# An antibody Fv against the toxin HicA

Target, the toxin HicA from Sphingomonadales: MTKIGKLYASVLTNPGGTLNFRDFERLVLAAGFVLMRIRGSHRAYRHAAADRLLVIQPRGKEAKPYQVREFLDMIEEYQLTVED

Starting Fv, numbered sequentially along its heavy (H:) and light (L:) chains, with target residues left unprefixed: VH: EVQLQESGPSLVKPSQTLSLTCSVTGDSVTRKSWSWIRKFPGNKLEYMGYIFLRGGTFYHPSLKSRISITRDTSKNQYYLQLNSVTTEDTATYYCASRSLSVWGAGTTVTVSS VL: DIVLTQSPATLSVTPGDSVSLSCRASQSIGYQLHWYQQKSHESPRLLIKYASTRESGIPSRFSGSGSGTDFTLSINSVETEDFGMYFCQQSFDDVGTFGGGTKLEIK

Predicted structure:
């Protein structure tokens, strides 16, 4: 299993767990999102299949759990695939 | 299209366990996260909890000592168990997707002697 | 716990009126706020997700706005089919909570 595959599997097991923000961004990119803009600490991502942006920002070095849950909801809603 | 249908008893005695089934059609129970919601008399809604794609569960803090949400992939169903019920658990119970975009029709459960 | 306070509790209007329903969160929840309609004897229906994104199939007369703590559901030119209960719900917590609801009724 690749590094991205292991990371995704761990998030699917415990979406409320601790996740490094850079690792979260790696998952977002691996799901096919494209960074549209950065404003301060906010990063806005777009996916061709989605009708809304995913806007994420770190809390220190960590991802915010509710943003990880929103990312997973978008994967479900738009039937996205995480490349590993 | 995804459809959800609740089934189970309409009457449960105090101190017993309430057990409800949600039958899922049009999608696999393992492809989404699934939830239970209840509506009390007086139009008050409570998000009870959900079961996540890999089987992890998240429960409302007020219920976590009495609630269990499980699933059976072979039957394409997921379940609610609520232990030690009281009359305050009388409500209409809904199954729904975790994002609450798809809802079942609801089933009314009365807790009474 | 995050408390969602909806106001007004009841809103009486004539079809054709435009209205705004308020939901206020006890702490900032970003855009993690969703709106539902529930008519008598029906299950809730998702209207607006993530504060402002209309769910597929929802009429354009429904719109949502706000972020942080103050959120608004707007209905432009209320139709007779719009009367019923409206709930907000937050997804900021692992298990989110609902507001107390606003009843939209015919004047």
């Amino acid at each position: 299993m690749t590094k991205i595959g292991k990371l995704y599997a761990s998030v699917l097991t415990n979406p409320g767990g601790t996740l490094n923000f850079r690792d979260f961004e790696r998952l977002v990119l691996a799901a096919g999102f494209v960074l549209m803009r950065i404003r301060g600490s906010h990063r806005a991502y777009r996916h061709a299949a989605a009708d809304r942006l995913l806007v994420i920002q770190p809390r220190g070095k960590e991802a915010k759990p509710y943003q990880v849950r929103e990312f997973l909801d978008m994967i479900e809603e738009y039937q996205l695939t995480v490349e590993d | 299209e995804v459809q959800l249908q609740e089934s189970g008893p309409s009457l449960v005695k105090p101190s017993q366990t309430l057990s409800l089934t949600c039958s899922v059609t049009g999608d696999s129970v393992t492809r989404k996260s699934w939830s239970w919601i209840r509506k009390f008399p007086g139009n008050k809604l409570e998000y009870m909890g959900y079961i996540f794609l890999r089987g992890g569960t998240f429960y409302h803090p007020s219920l976590k000592s009495r609630i269990s949400i499980t699933r059976d992939t072979s039957k394409n169903q997921y379940y609610l168990q609520l232990n030690s019920v009281t009359t305050e658990d009388t409500a209409t119970y809904y199954c729904a997707s975790r994002s609450l975009s798809v809802w079942g029709a609801g089933t009314t459960v009365t807790v009474s002697s | 716990d995050i408390v969602l306070t909806q106001s007004p509790a009841t809103l009486s209007v004539t079809p054709g009126d435009s209205v705004s329903l308020s939901c206020r969160a006890s702490q900032s929840i970003g855009y993690q706020l969703h709106w539902y309609q529930q008519k008598s004897h029906e299950s809730p229906r998702l209207l607006i997700k993530y504060a402002s994104t209309r769910e597929s199939g929802i009429p354009s007369r429904f719109s949502g706005s706000g972020s942080g703590t103050d959120f608004t559901l707007s209905i432009n030119s209320v139709e007779t089919e719009d009367f019923g209960m409206y709930f907000c719900q937050q997804s900021f917590d692992d298990v989110g909570t609902f507001g107390g609801g606003t009843k939209l009724e015919i004047k």

All structures here are computed models, and the binding outcomes are predicted from them rather than measured.

## CDR-L2 and Arg52

Step 1 makes L:T53D in the starting design, the current lead, where L:Thr53 rests against Arg52. Computed binding goes down sharply. The model cannot place the variant reliably. An aspartate might seem a natural partner for arginine, but Asp51 lies next door and may repel it.

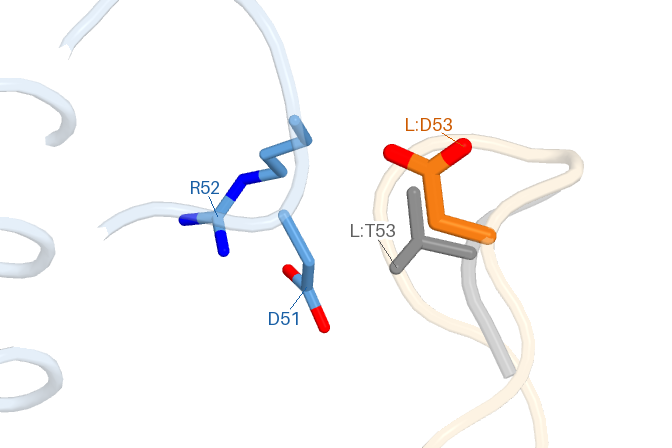
L:T53D, overlaid on the earlier pose near Asp51 and Arg52, with the old side chain gray, the new one orange and target residues blue. Here and below, any dashes link polar atoms that lie close in one sampled model; the description keeps to bonds found in a majority of the models.

Step 2 combines L:Y50R + L:T53S. Both original residues touch Arg52, and L:Tyr50 also lies against Glu70 and hydrogen-bonds to Asp73. The pair ranks far worse, and no dependable binding mode emerges. Exchanging a flat ring for a positive charge beside Arg52 is a plausible cause, though the serine may contribute.

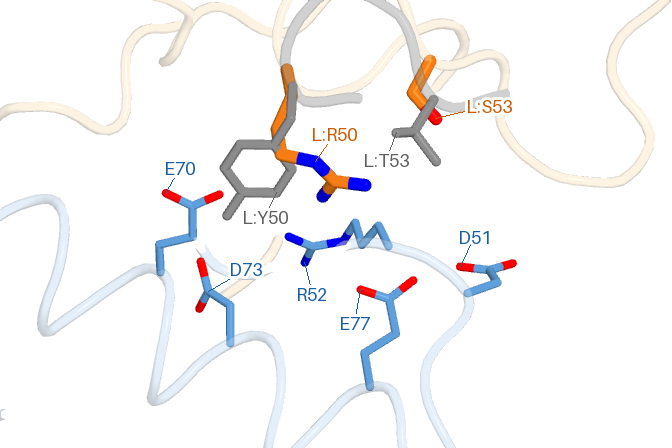
L:Y50R + L:T53S with Asp51, Arg52, Glu70, Asp73 and Glu77.

## From Leu12 to Arg69 and Asp73

Step 3 introduces H:R54Y + L:T53L + L:D94S. H:Arg54 contacts Leu12 and Thr13, L:Thr53 meets Arg52, and L:Asp94 forms a salt bridge with Arg69. Computed binding stays about level, so the lead is unchanged. The new residues touch Leu12, Arg52 and Arg69 respectively, but the Thr13 contact and the salt bridge are gone. L:Tyr50 switches its hydrogen bond from Asp73 to Arg52, while H:Lys32 releases Glu76 and L:Ser91 loses its bond to Arg69. Either these positions are tolerant or gains and losses cancel.

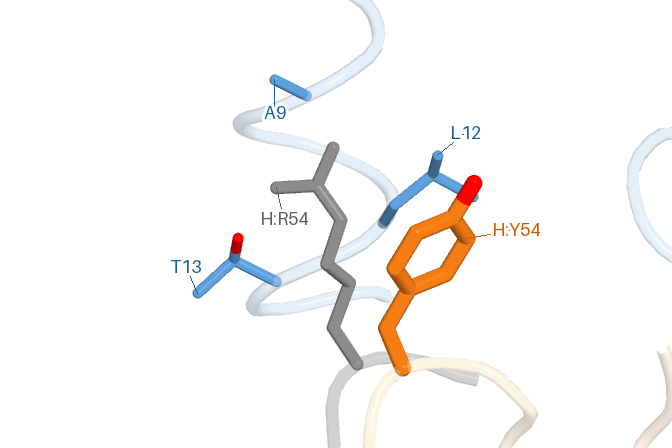
H:R54Y beside Ala9, Leu12 and Thr13.

Step 4 is H:S33F + L:D93F + L:D94L. H:Ser33 bonds to Glu76 through both backbone and side chain, while Arg69 is held by the backbone of L:Asp93 and the charge of L:Asp94. The variant underperforms badly in silico. Its position on the target becomes uncertain. Bulky hydrophobic groups probably suit these charged partners poorly, although no single substitution can be blamed.

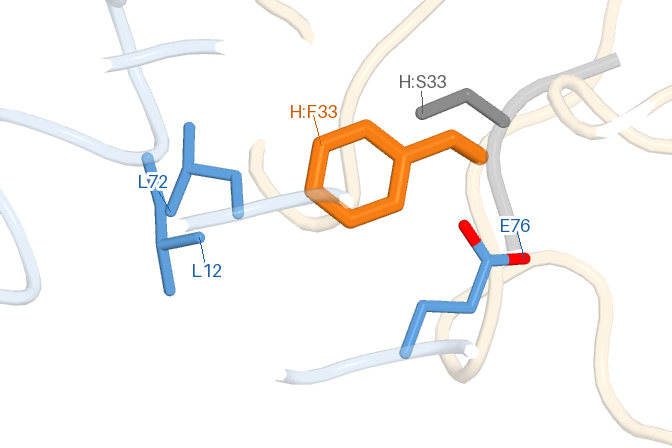
H:S33F near Leu12, Leu72 and Glu76.

Step 5 tests L:S91D, at a serine whose backbone hydrogen-bonds to Arg69. This is expected to hurt greatly, and the model settles on no clear complex. Since the original bond uses the main chain, a carboxylate need not improve it, and the added charge may be repelled by Asp73.

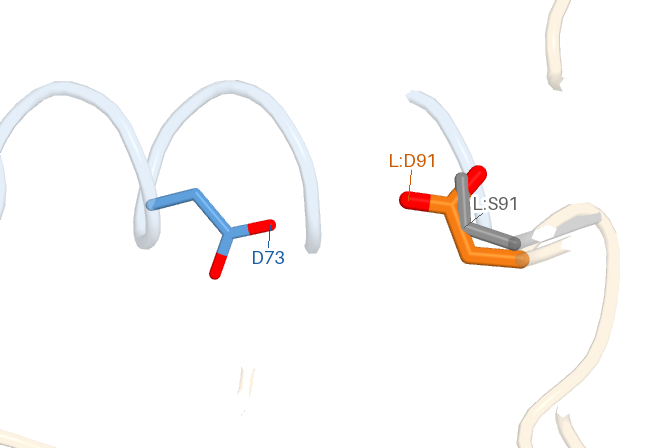
L:S91D and the nearby Asp73.

In step 6, H:R98T replaces an arginine that pairs with Asp73 while sitting near the like-charged Arg69. The design ranks much worse. With no trustworthy pose to inspect, the likely explanation is that short, neutral threonine forfeits a salt bridge worth more than any relief from repulsion.

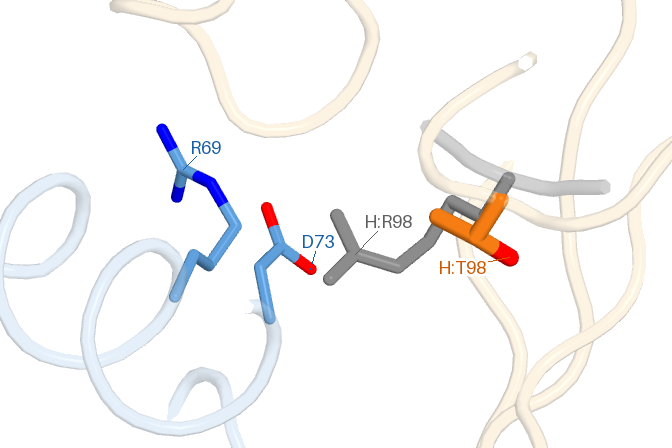
H:R98T with Arg69 and Asp73.

## The light chain around Tyr66

Step 7 makes L:G30D, at a CDR-L1 glycine that has no consistent contact with HicA. Computed binding goes up, and the variant becomes the current lead. L:Asp30 lies against Tyr66 and hydrogen-bonds to it. The gain probably comes from adding an interaction where there was no side chain to sacrifice.

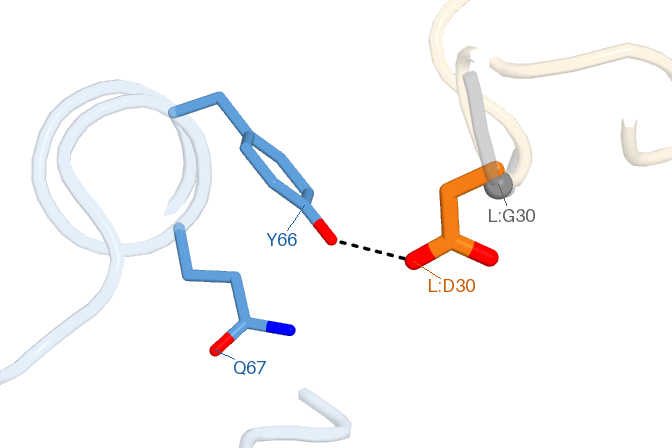
L:G30D beside Tyr66 and Gln67.

Step 8 pairs L:Q32E + L:F92I. Both old residues flank Tyr66; L:Gln32 also bonds to Glu70, and the L:Phe92 backbone to Arg69. The result ranks far below the lead and cannot be docked with confidence. Glutamate would replace a hydrogen-bond donor with a charge that repels Glu70, and isoleucine may cover Tyr66 less well than a ring. Either could be responsible.

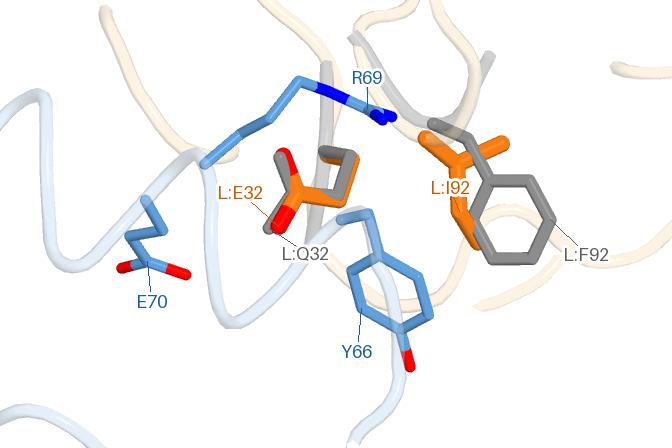
L:Q32E + L:F92I, overlaid on the earlier pose with Tyr66, Arg69 and Glu70.

## The Leu12 patch and the acidic helix

Step 9 applies H:R54A + L:D94T. In the current lead, H:Arg54 touches Leu12 and L:Asp94 is salt-bridged to Arg69. The variant outperforms it in silico, and both substitutions are carried forward. H:Ala54 still meets Leu12, L:Thr94 only grazes Arg69, and the L:Ser91 bond to Arg69 disappears. These contacts do not explain the gain, but as in step 3, the salt bridge looks dispensable.

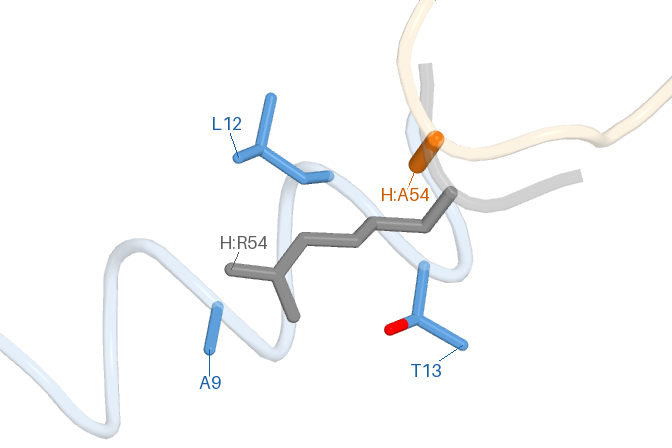
H:R54A next to Ala9, Leu12 and Thr13.

Step 10 brings together H:S33A + H:R98K + L:D30N, altering the partners of Glu76, Asp73 and Tyr66 respectively. Computed binding falls steeply. H:Ala33 keeps only the backbone bond to Glu76, and L:Asn30 bonds to Tyr66 without packing against it. H:Lys98 preserves the salt bridge, though L:Tyr50 loses its bond to Asp73. The missing serine hydroxyl and the looser hold on Tyr66 are reasonable suspects, but neither is isolated.

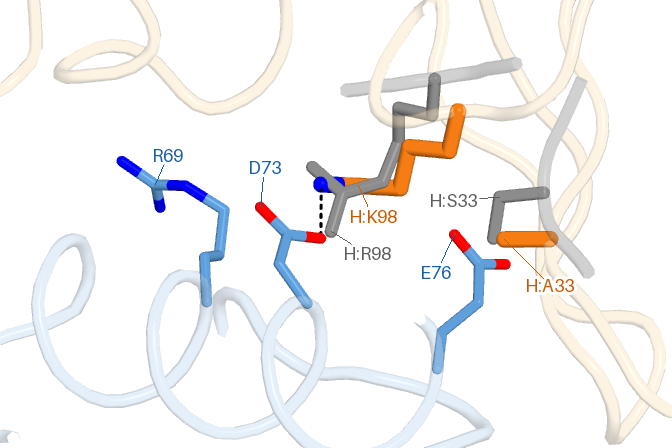
H:R98K + H:S33A with Arg69, Asp73 and Glu76.

Step 11 is H:K32I + H:R98M + L:Y50N. H:Lys32 bonds to the Glu76 backbone, H:Arg98 pairs with Asp73, and L:Tyr50 spans Arg52, Glu70 and Asp73. The combination is expected to hurt severely. It yields no credible pose, perhaps because it removes two positive charges facing an acidic helix along with a broad aromatic contact.

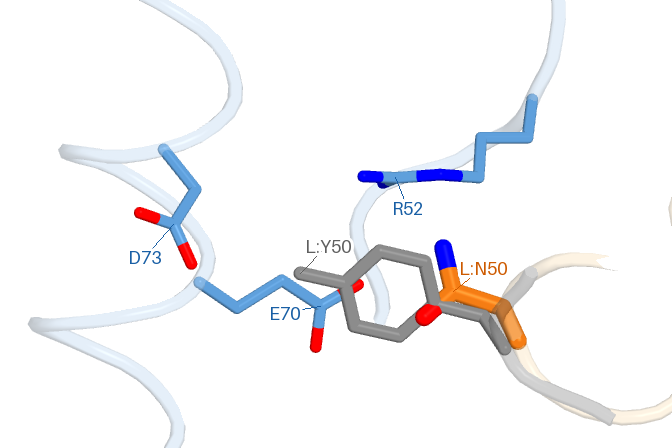
L:Y50N, overlaid on the earlier pose among Arg52, Glu70 and Asp73.

## CDR-L1, CDR-L3 and CDR-H2

Step 12, L:D30G, takes away the aspartate that bonds to and leans on Tyr66. The variant ranks far worse. Glycine makes no lasting contact, and this single reversal supports the view that the aspartate's hold on Tyr66 matters.

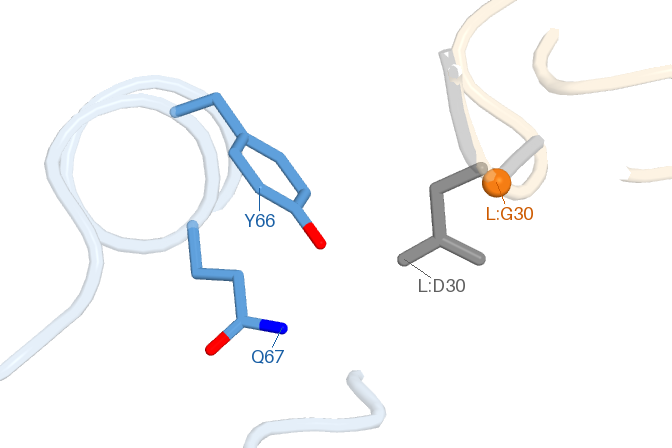
L:D30G near Tyr66 and Gln67.

Step 13 combines H:F52I + L:D30E + L:E55I. H:Phe52 covers Leu12, Pro15 and Leu72, L:Asp30 holds Tyr66, and L:Glu55 sits near the similarly charged Glu77. The design underperforms in silico. L:Glu30 keeps Tyr66 and adds a salt bridge to Lys64, and L:Ile55 removes the repulsion, but H:Ile52 reaches only Pro15. Elsewhere, L:Ser91 regains Arg69, H:Arg98 moves near that arginine, and L:Tyr50 loses Asp73. Reduced hydrophobic packing may outweigh the electrostatic gains.

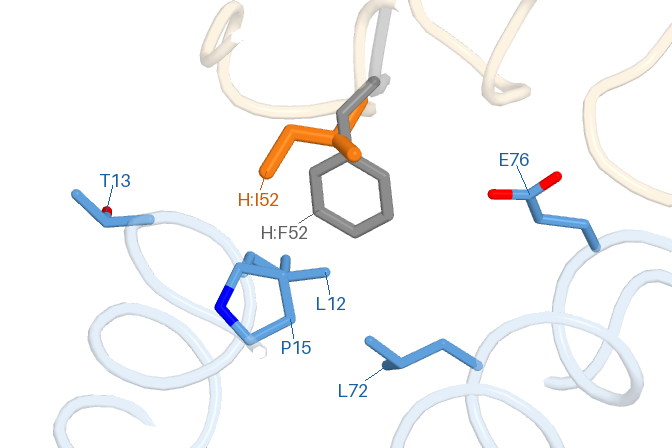
H:F52I with Leu12, Thr13, Pro15, Leu72 and Glu76.

Step 14 makes L:D93Q, where the aspartate's backbone bonds to Arg69. The variant ranks about the same, and the lead stands. L:Gln93 makes only slight contact with Arg69, suggesting that neither the bond nor the charge is critical here.

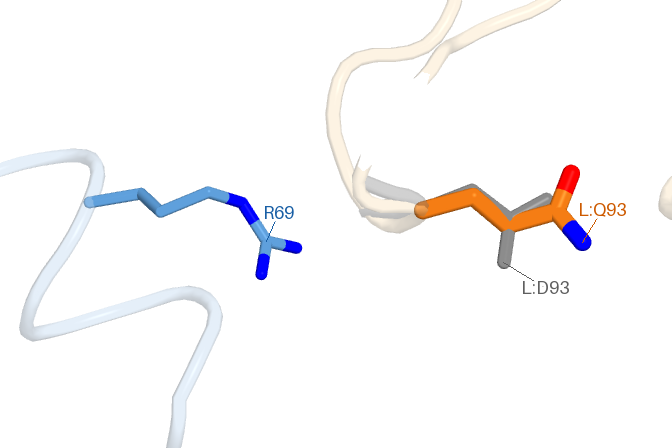
L:D93Q beside Arg69.

Step 15 introduces H:G56N + H:R98K + L:F92Y. H:Gly56 has no regular partner, H:Arg98 pairs with Asp73, and L:Phe92 contacts Tyr66 and, through its backbone, Arg69. Computed binding goes up, and all three are kept. H:Asn56 adds a hydrogen bond to the Thr13 backbone, H:Lys98 and L:Tyr92 preserve their predecessors' contacts, and L:Thr94 now bonds to Arg69. H:Leu53 loses its contact with Leu12, and L:Tyr50 its bond to Asp73. The new bonds may explain the gain, though credit cannot be divided. Lysine is evidently acceptable in this setting, which points to the other substitutions in step 10.

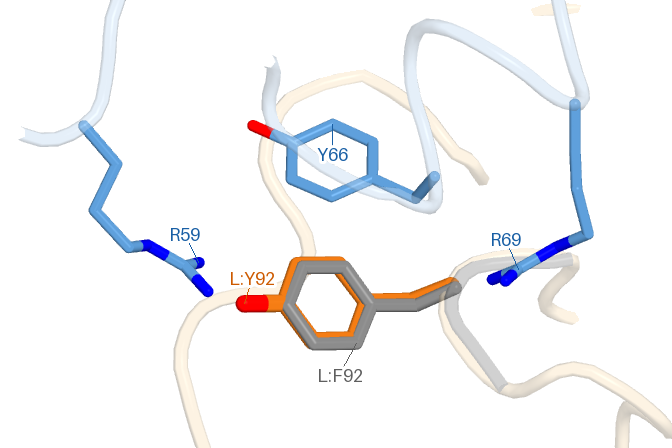
L:F92Y with Arg59, Tyr66 and Arg69.

## What HicA asks of a binder

The best design is that of step 15, carrying H:R54A + H:G56N + H:R98K + L:G30D + L:F92Y + L:D94T. It ranks far better than the start, and its interface is modeled with confidence.

Its sequence is: VH: EVQLQESGPSLVKPSQTLSLTCSVTGDSVTRKSWSWIRKFPGNKLEYMGYIFLAGNTFYHPSLKSRISITRDTSKNQYYLQLNSVTTEDTATYYCASKSLSVWGAGTTVTVSS VL: DIVLTQSPATLSVTPGDSVSLSCRASQSIDYQLHWYQQKSHESPRLLIKYASTRESGIPSRFSGSGSGTDFTLSINSVETEDFGMYFCQQSYDTVGTFGGGTKLEIK

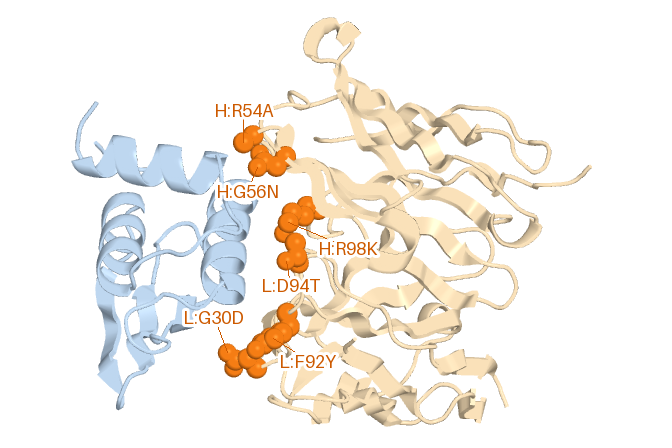
The final complex, with HicA pale blue, the Fv pale orange and side chains that differ from the start as orange spheres.

Along the acidic helix, the predictions favor a long positive side chain at H:98 for Asp73, a small hydroxyl at H:Ser33 for Glu76 and a neutral donor at L:Gln32 for Glu70. The framework residue L:Lys49, never varied, pairs with Asp51 and Glu77.

They also favor aspartate at L:30 and an aromatic ring at L:92 around Tyr66, L:Tyr50 against Arg52 and Glu70, and H:Phe52 on the Leu12, Pro15 and Leu72 patch. Beside that patch, alanine suffices at H:54, and asparagine at H:56 can reach the Thr13 backbone. Apart from L:30 and the charge at H:98, these preferences rest on combined substitutions. Arg69 seems content with neutral polar neighbors at L:93 and L:94.

The predictions argue against new carboxylates at L:53 or L:91, a neutral residue at H:98, glycine at L:30, and bulky hydrophobic groups crowded around Glu76 and Arg69. Here a charge is best judged by all its neighbors, since a nearby arginine does not ensure that an acid will help.